Side-chain changes in a minibinder against an Actinomycetota sterol-binding protein

The target is a sterol-binding protein from Actinomycetota, or possibly one domain of it: MASVQQCEQALTALAEKLAAVDPELRARYVVTRTLACRVPDLDVVFLATLNDEGIEELRRTDGKDTDGAQVRLSAASDDLLALVEGELSAPMAWATGRLKVQASPLDLLKLRALL

The starting design is an 89-residue minibinder: SSEEEEKIRRRRKKRLKEALKKAKKIAKLAKKSDSAEGELIKEGFEFLKEFLEALEEAGAGPSEELVQFAEELADDVQELLDEIEEEEQ

Predicted complex (target, then binder):
């Protein structure tokens, strides 16, 4: 089990990586989208905004507040770290129920293309 | 019953493979496109291919939710192809 701080650091690192991507690539696909990542074993939700500058406004709330987010993800704390670190593939995690995804297919493909 | 569960799994797997087949055909038709739409079409095919490979590796059948996502993805990439073809007129 990972800590809330470890999960927050991993998501911050991912946001920084996306901010370093060529701005023209980000602009190619971007429509502003609200993001939520629920971490059930820690009872927290991370919220953020995806826009043409990357992932912004990363913040944490109670583990029940994901309504209204256009892209909603859920993974246990250890799996979230493994996904961000590249040790667990997203297709494998989704196929086995370790990652849950609620997003339109095009929004998911756009996010996948930027990461 | 066990028999009905197996029928559902077989139907889901067949639906997933049909979505992948549709996405593959669309990706072939968009192969030379450099547009944002063309790139998303190719990403969609690669995603479904990786997804099916993951299910086979895990020995798992797809959920109804996953199959519906794949079918929506196939429809969405068809729309992107239609947009590319309209722009070529």
């Amino acid at each position: 089990m990972a800590s809330v701080q470890q999960c927050e650091q991993a998501l911050t690192a991912l946001a920084e990586k996306l901010a370093a991507v060529d701005p023209e690539l980000r602009a190619r696909y971007v429509v502003t989208r609200t993001l939520a990542c629920r971490v059930p074993d820690l009872d927290v939700v991370f919220l953020a905004t995806l826009n043409d500058e990357g992932i912004e406004e990363l913040r944490r709330t109670d583990g029940k507040d994901t309504d209204g987010a256009q892209v909603r993800l859920s993974a246990a704390s250890d799996d979230l770290l493994a996904l961000v670190e590249g040790e667990l593939s997203a297709p494998m995690a989704w196929a086995t129920g370790r990652l849950k995804v609620q997003a339109s297919p095009l929004d998911l493909l756009k996010l996948r293309a930027l990461l | 019953s066990s028999e009905e569960e197996e029928k559902i799994r077989r139907r889901r797997k067949k639906r997933l493979k049909e979505a992948l087949k549709k996405a593959k055909k669309i990706a072939k038709l968009a192969k030379k496109s450099d547009s944002a739409e063309g790139e998303l079409i190719k990403e969609g095919f690669e995603f479904l291919k990786e997804f099916l490979e993951a299910l086979e590796e895990a020995g798992a059948g797809p959920s109804e939710e996953l199959v519906q996502f794949a079918e929506e993805l196939a429809d969405d990439v068809q729309e992107l192809l239609d947009e590319i073809e309209e722009e070529e007129q």

The target's site is largely helical. P91, M92, W94, A95, P105, L106, L108 and L109 offer a hydrophobic surface, while R28, Y29 and R112 add polar and charged groups. The binder meets it with its second helix (including L40, E43, F47, E50, F51, A54 and L55), its third helix (including L66, F69 and L73) and a loop carrying D34 and S35.

All structures and outcomes here come from computation, not from measurement. Each step alters the reference, the best design so far, and is compared with it.

Step 1. How does the starting binder respond to S35W, L55G and L66V?

Result: A large loss is predicted, and the changes are dropped. The model cannot place this variant reliably. Originally, binder L55 rests on target A95 and binder L66 on target W94, so smaller residues may strip away hydrophobic contact, though the loop tryptophan could also contribute.

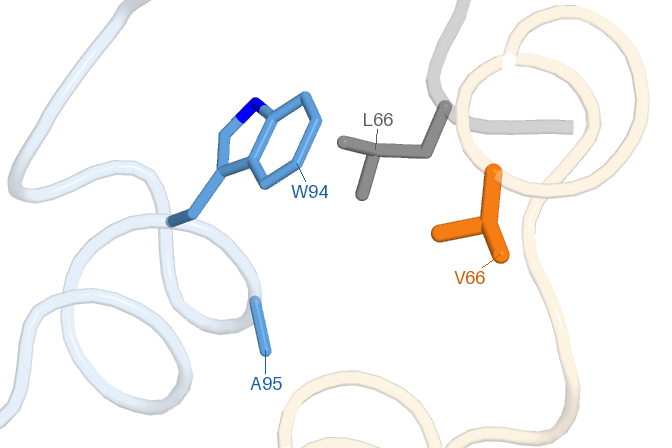
Binder L66V is shown by target W94 and A95, with the old side chain gray, the new one orange and target residues blue. Each close-up shows one of several predicted models, with close polar atoms joined by dashes; only those that persist from model to model count as bonds in the text.

Step 2. What do E43Q and F69Y do together?

Result: Predicted binding is about the same, so the reference stays. Binder Q43 replaces a salt bridge to target R112 with a hydrogen bond. Binder Y69 keeps the ring's packing and adds hydrogen bonds to the backbone of target A103 and S104, while binder F47 loses target L109. These effects may offset one another.

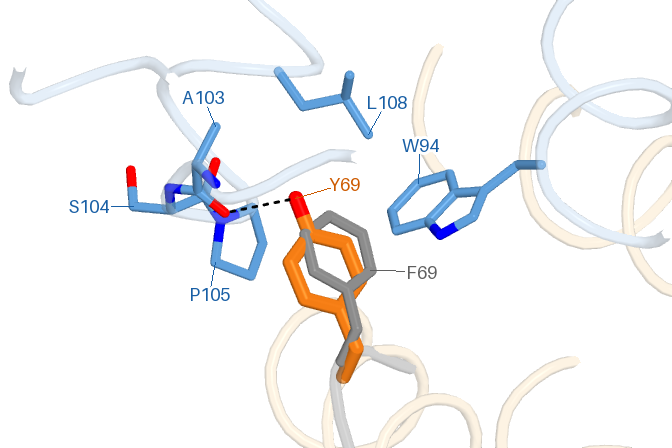
Binder F69Y appears among target W94, A103, S104, P105 and L108.

Step 3. What follows from E43Y, F47S and E72I?

Result: This set is predicted to destabilize the complex severely and is discarded. No dependable binding arrangement emerges. In the reference, binder F47 lies against target W94, L108, L109 and R112, a surface that little serine probably cannot cover. Tyrosine at binder position 43 also lacks the charge for a salt bridge.

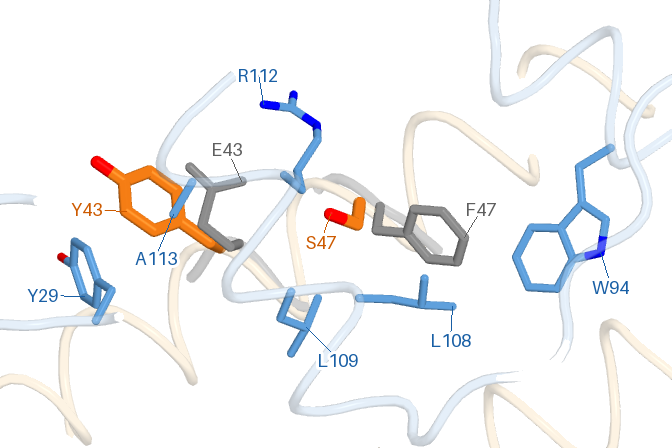
Binder F47S and E43Y are drawn with target W94, L108, L109 and R112.

Step 4. How does the design fare with L40W and A54I?

Result: It is far less likely to bind, by the model, and the reference stands. Binder L40 normally fits against target Y29, L109 and K110, and binder A54 against target P91 and M92. Larger residues may crowd these spots, but the variant's placement is too uncertain to tell.

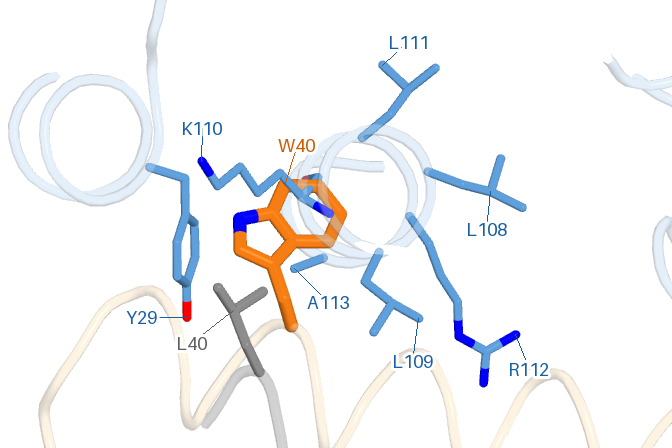
Binder L40W, laid onto the earlier design's pose, is shown near target Y29, L109 and K110.

Step 5. What is the effect of E39L, G44I and F51I?

Result: They are expected to hurt greatly and are not kept. With no trustworthy model of the complex, any explanation is tentative. The aromatic ring of binder F51, which meets target P91, W94 and A95, is gone, and isoleucine adds bulk where binder G44 grazes target L109.

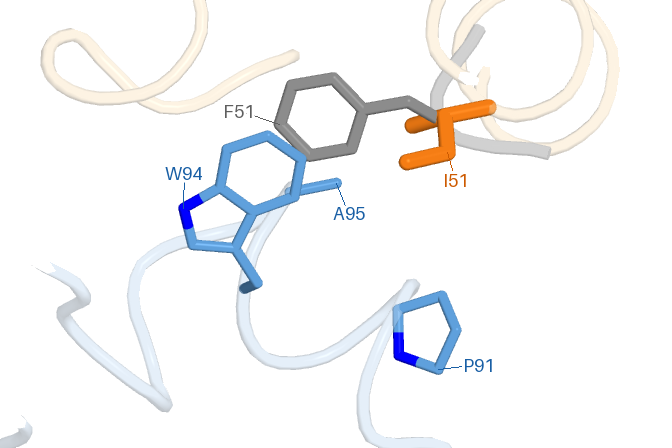
Binder F51I is seen beside target P91, W94 and A95.

Step 6. Where do E43D and A54F leave the design?

Result: They bring a large predicted loss and are set aside. The shorter binder D43 hardly reaches target R112, losing the salt bridge. Binder F54 keeps target M92 but loses P91. The hydrogen bonds from the binder's loop backbone to target R28 also vanish, suggesting that the disturbance spreads along the interface.

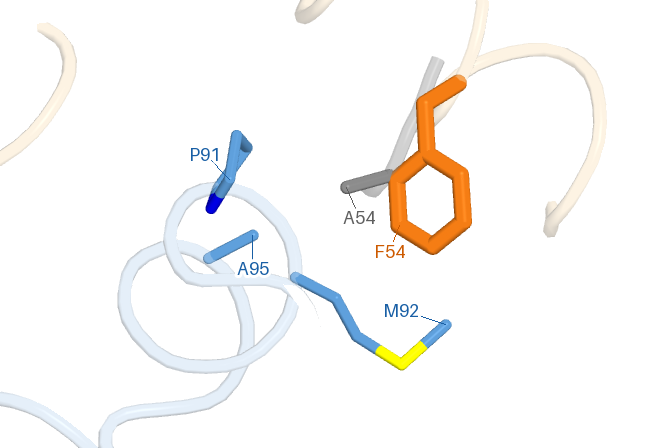
Binder A54F is pictured with target P91, M92 and A95.

Step 7. What happens with D34M and A58E?

Result: The pair is expected to reduce affinity, so the reference is unchanged. Binder M34 retains the backbone hydrogen bond to target R28, and binder E58 gains packing against target M92 and T96. However, binder F51 loses target A95 and binder A54 loses target P91, which may outweigh the new contact.

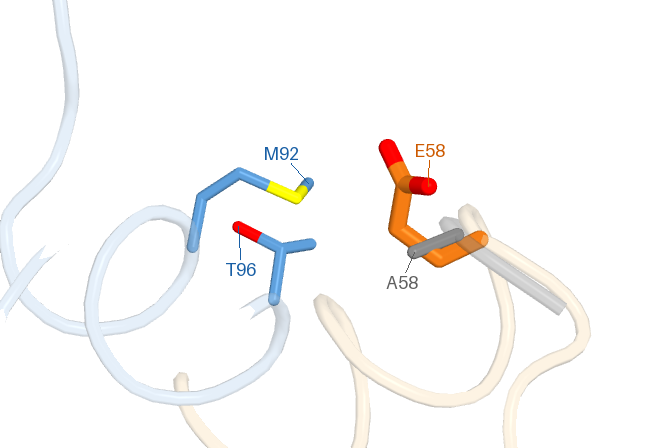
Binder A58E is drawn next to target M92 and T96.

Step 8. How do E50I, A54L and L55Q compare with the reference?

Result: Binding becomes much less likely in the model, and none is retained. Binder I50 cannot form the salt bridge to target R112, and polar binder Q55 only brushes target A95. Binder L54 still meets target P91 and M92, but binder S35 and A36 lose their hold on the target's R28 and Y29 region.

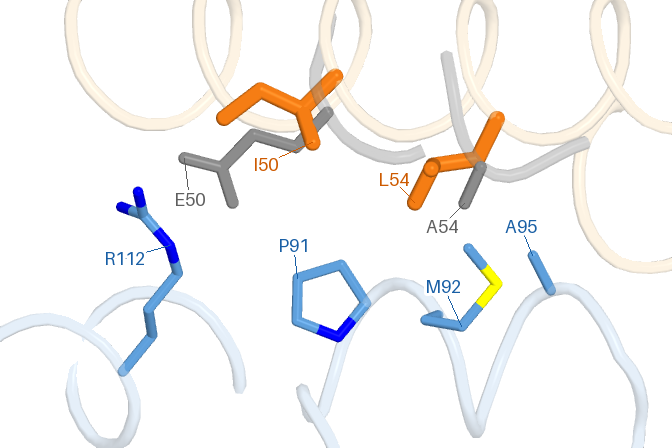
Binder A54L and E50I appear with target P91, M92, A95 and R112.

Step 9. What comes of A36F and L55K?

Result: They are predicted to destabilize the complex strongly and are dropped. Binder F36 reaches target L25, A113 and L114, and binder K55 hydrogen-bonds to the backbone of target A95. Yet the loop's bonds to target R28 disappear, and binder L40 loses target Y29. The new ring may win its contacts by displacing its neighbours.

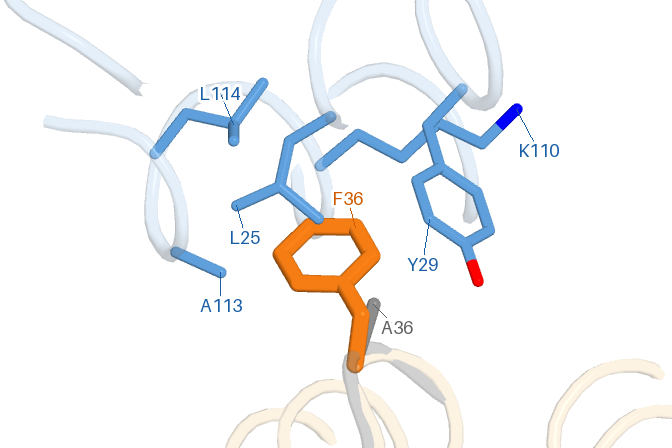
Binder A36F is shown with target L25, Y29, A113 and L114, the old binder laid onto the new pose.

Step 10. What does the model make of E43N, F69K and D76Y?

Result: It predicts a large loss, and the reference stays. Binder N43 has little contact with target R112. Binder K69 bonds to the backbone of target A103 but gives up P105 and L108, which probably suit a ring better. Binder Y76 gains packing, while the loop again loses its bonds to target R28.

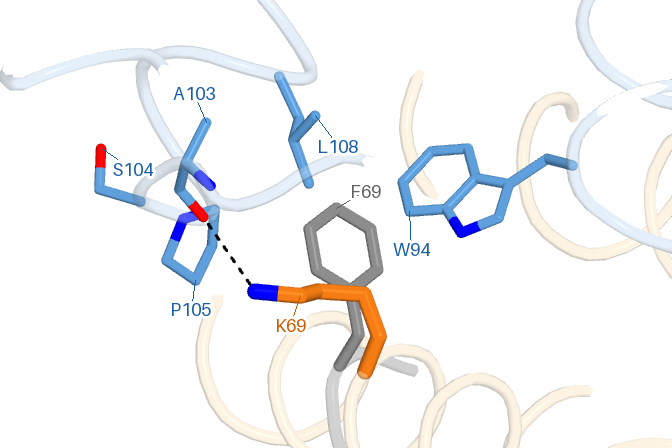
Binder F69K is seen among target W94, A103, P105 and L108.

Step 11. How does the binder respond to L66Q and F69Y?

Result: The pair is predicted to stabilize the complex, and this design becomes the reference. Binder Q66 still lies against target W94 and now hydrogen-bonds to its backbone. Binder Y69 keeps the aromatic packing, and its hydroxyl allows bonds to the backbone of target A103 and S104. Adding polar bonds while preserving this packing plausibly helps. F69Y gave no net gain alongside E43Q, so L66Q may matter, but neither change is tested alone.

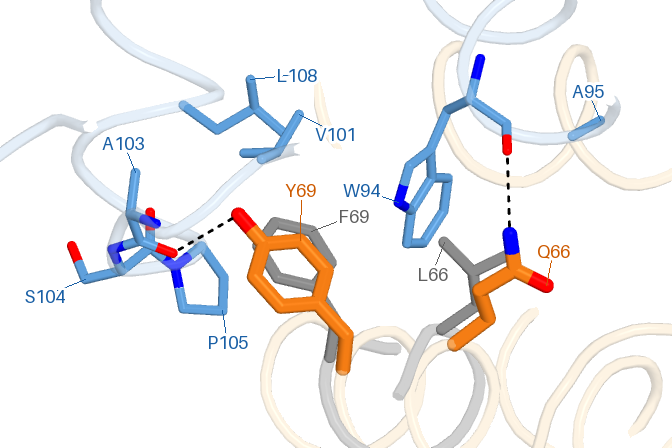
Binder F69Y and L66Q are drawn with target W94, A103, S104, P105 and L108.

Step 12. What do E39L, L55R and L80I do to this reference?

Result: They are expected to reduce affinity sharply and are discarded. Binder L39 gains target A113 and binder R55 bonds to the backbone of target A95, but binder I80 largely withdraws from target L106. Target R28 trades its bonds with the loop for a salt bridge to binder E37, possibly a poor exchange.

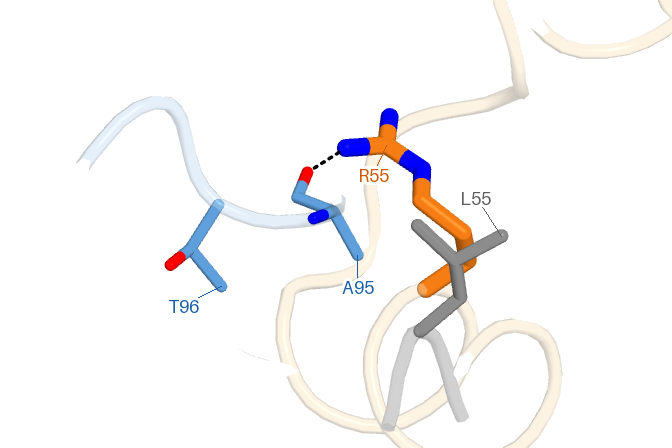
Binder L55R is pictured beside target A95 and T96.

Step 13. What follows from E50Q and A54F?

Result: The design is less likely to bind, by the model, and is not kept. Binder Q50 holds target R112 by a hydrogen bond instead of a salt bridge. Binder F54 finds no partner beyond target M92, which binder E57 no longer contacts. Lost charge, extra bulk or both may be responsible.

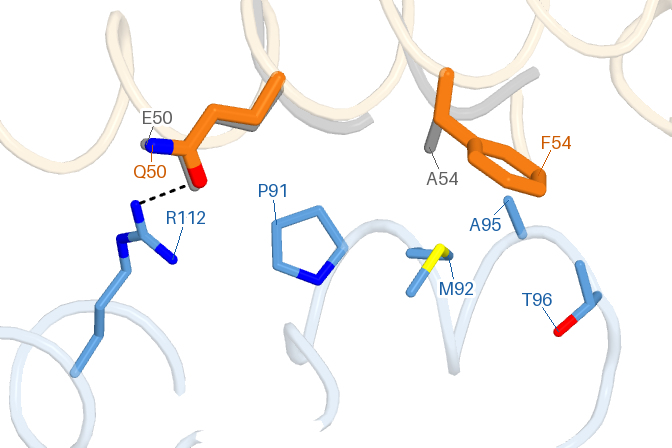
Binder A54F and E50Q appear near target P91, M92 and R112.

Step 14. How does the design fare with E43Q, A58K and A70S?

Result: A gain is predicted, and all three changes enter the reference. Binder Q43 keeps its packing on target R112 and A113, with a hydrogen bond replacing the salt bridge. Binder K58 extends to target M92 and T96, binder S70 just grazes target W94, and binder F47 picks up target A90. Lysine's reach may help, but glutamate reached the same residues in the predicted loss of step 7, so those contacts alone do not explain the outcome.

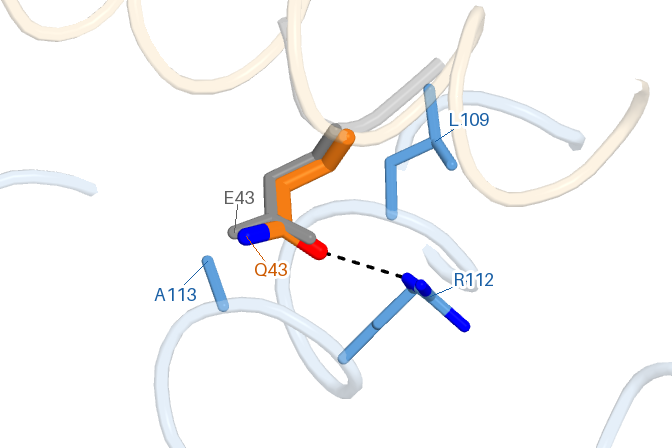
Binder E43Q is shown with target L109, R112 and A113.

Step 15. What is the effect of E46W and E50W?

Result: The tryptophans are expected to hurt and are left out. Binder W46 finds no lasting partner on the target. Binder W50 stays against target P91 but cannot form the salt bridge with R112. Removing negative charge near that arginine is a likely cost.

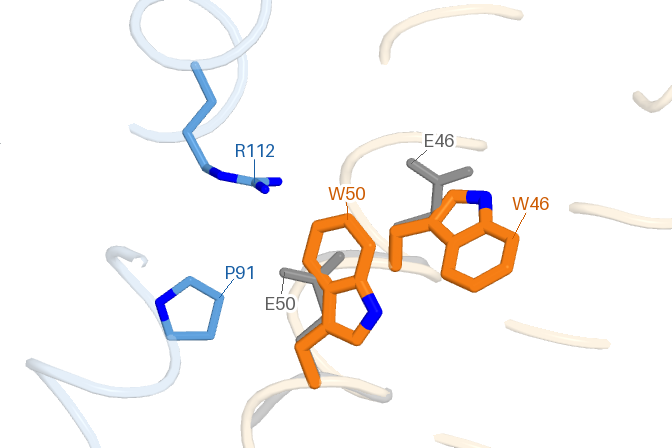
Binder E50W and E46W are drawn by target P91 and R112.

Step 16. What happens with K49R and L73M?

Result: The prediction is essentially unchanged, and the reference is retained. Neither lysine nor arginine at binder position 49 engages the target consistently. Binder M73 covers target P105 and L109 as leucine does, consistent with an exchange between similarly sized hydrophobic residues.

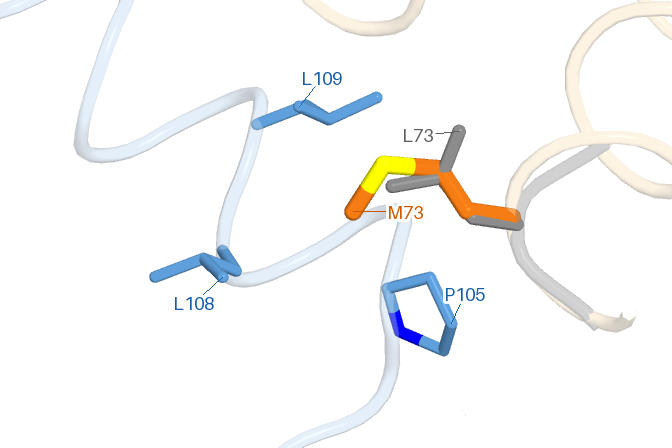
Binder L73M is seen beside target P105, L108 and L109.

Step 17. What comes of S35P, L40M and Q66G?

Result: The set is predicted to destabilize the complex greatly and is dropped. The model settles on no reliable placement. Glycine removes the side chain through which binder Q66 grips target W94, proline may distort the loop that meets target R28, and methionine may fit differently against target Y29, L109 and K110. Their effects cannot be separated.

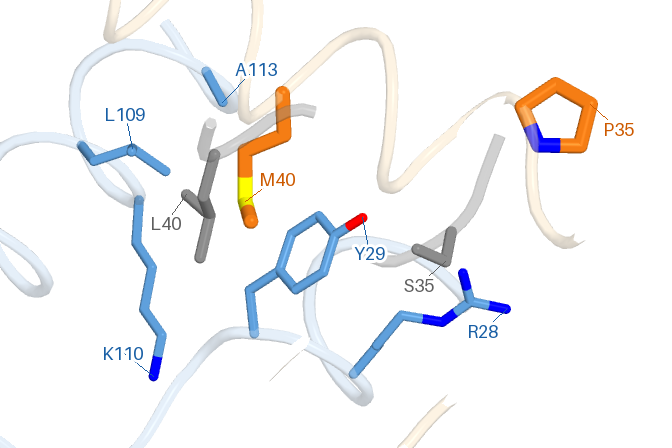
Binder L40M and S35P appear with target R28, Y29, L109 and K110.

The best design overall comes from step 14. It carries E43Q, A58K, L66Q, F69Y and A70S, which together are expected to enhance affinity over the start: SSEEEEKIRRRRKKRLKEALKKAKKIAKLAKKSDSAEGELIKQGFEFLKEFLEALEEKGAGPSEEQVQYSEELADDVQELLDEIEEEEQ

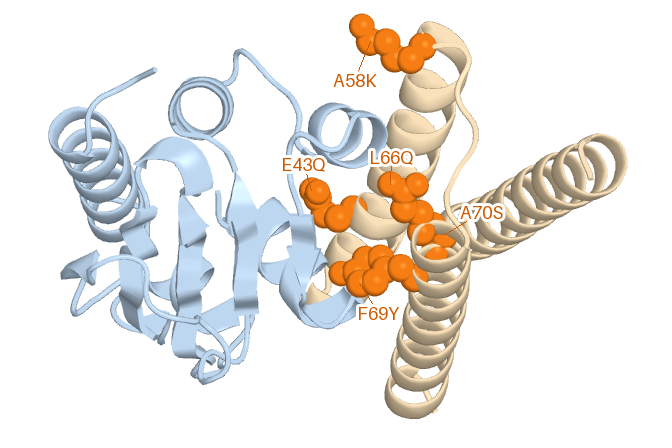
The whole final complex is shown with the target pale blue, the binder pale orange and the side chains that differ from the start as orange spheres.

Because the changes come in groups, preferences at single positions are inferences. The predictions favor a hydrophobic core of binder contacts: aromatic F47 and F51 around target W94, L40 against target Y29 and L109, L55 on target A95, and leucine or methionine at binder position 73 over target P105 and L109. Alongside these, they favor side chains that both pack and hydrogen-bond to the target's backbone, as binder Q66 and Y69 do together.

Near target R112, the favored binders keep glutamate at position 50 and a long polar residue, glutamate or glutamine, at 43. Near target M92, they keep a small alanine at 54 and accommodate lysine at 58. They also preserve the backbone bonds from binder D34 and S35 to target R28, which are disrupted in every large predicted loss that can be modelled reliably. The predictions argue against bulk at binder positions 36, 40, 44 and 54, against removing the rings at 47, 51 and 69, against glycine or polar residues at 55, and against gaining contacts at the expense of the loop's hold on target R28.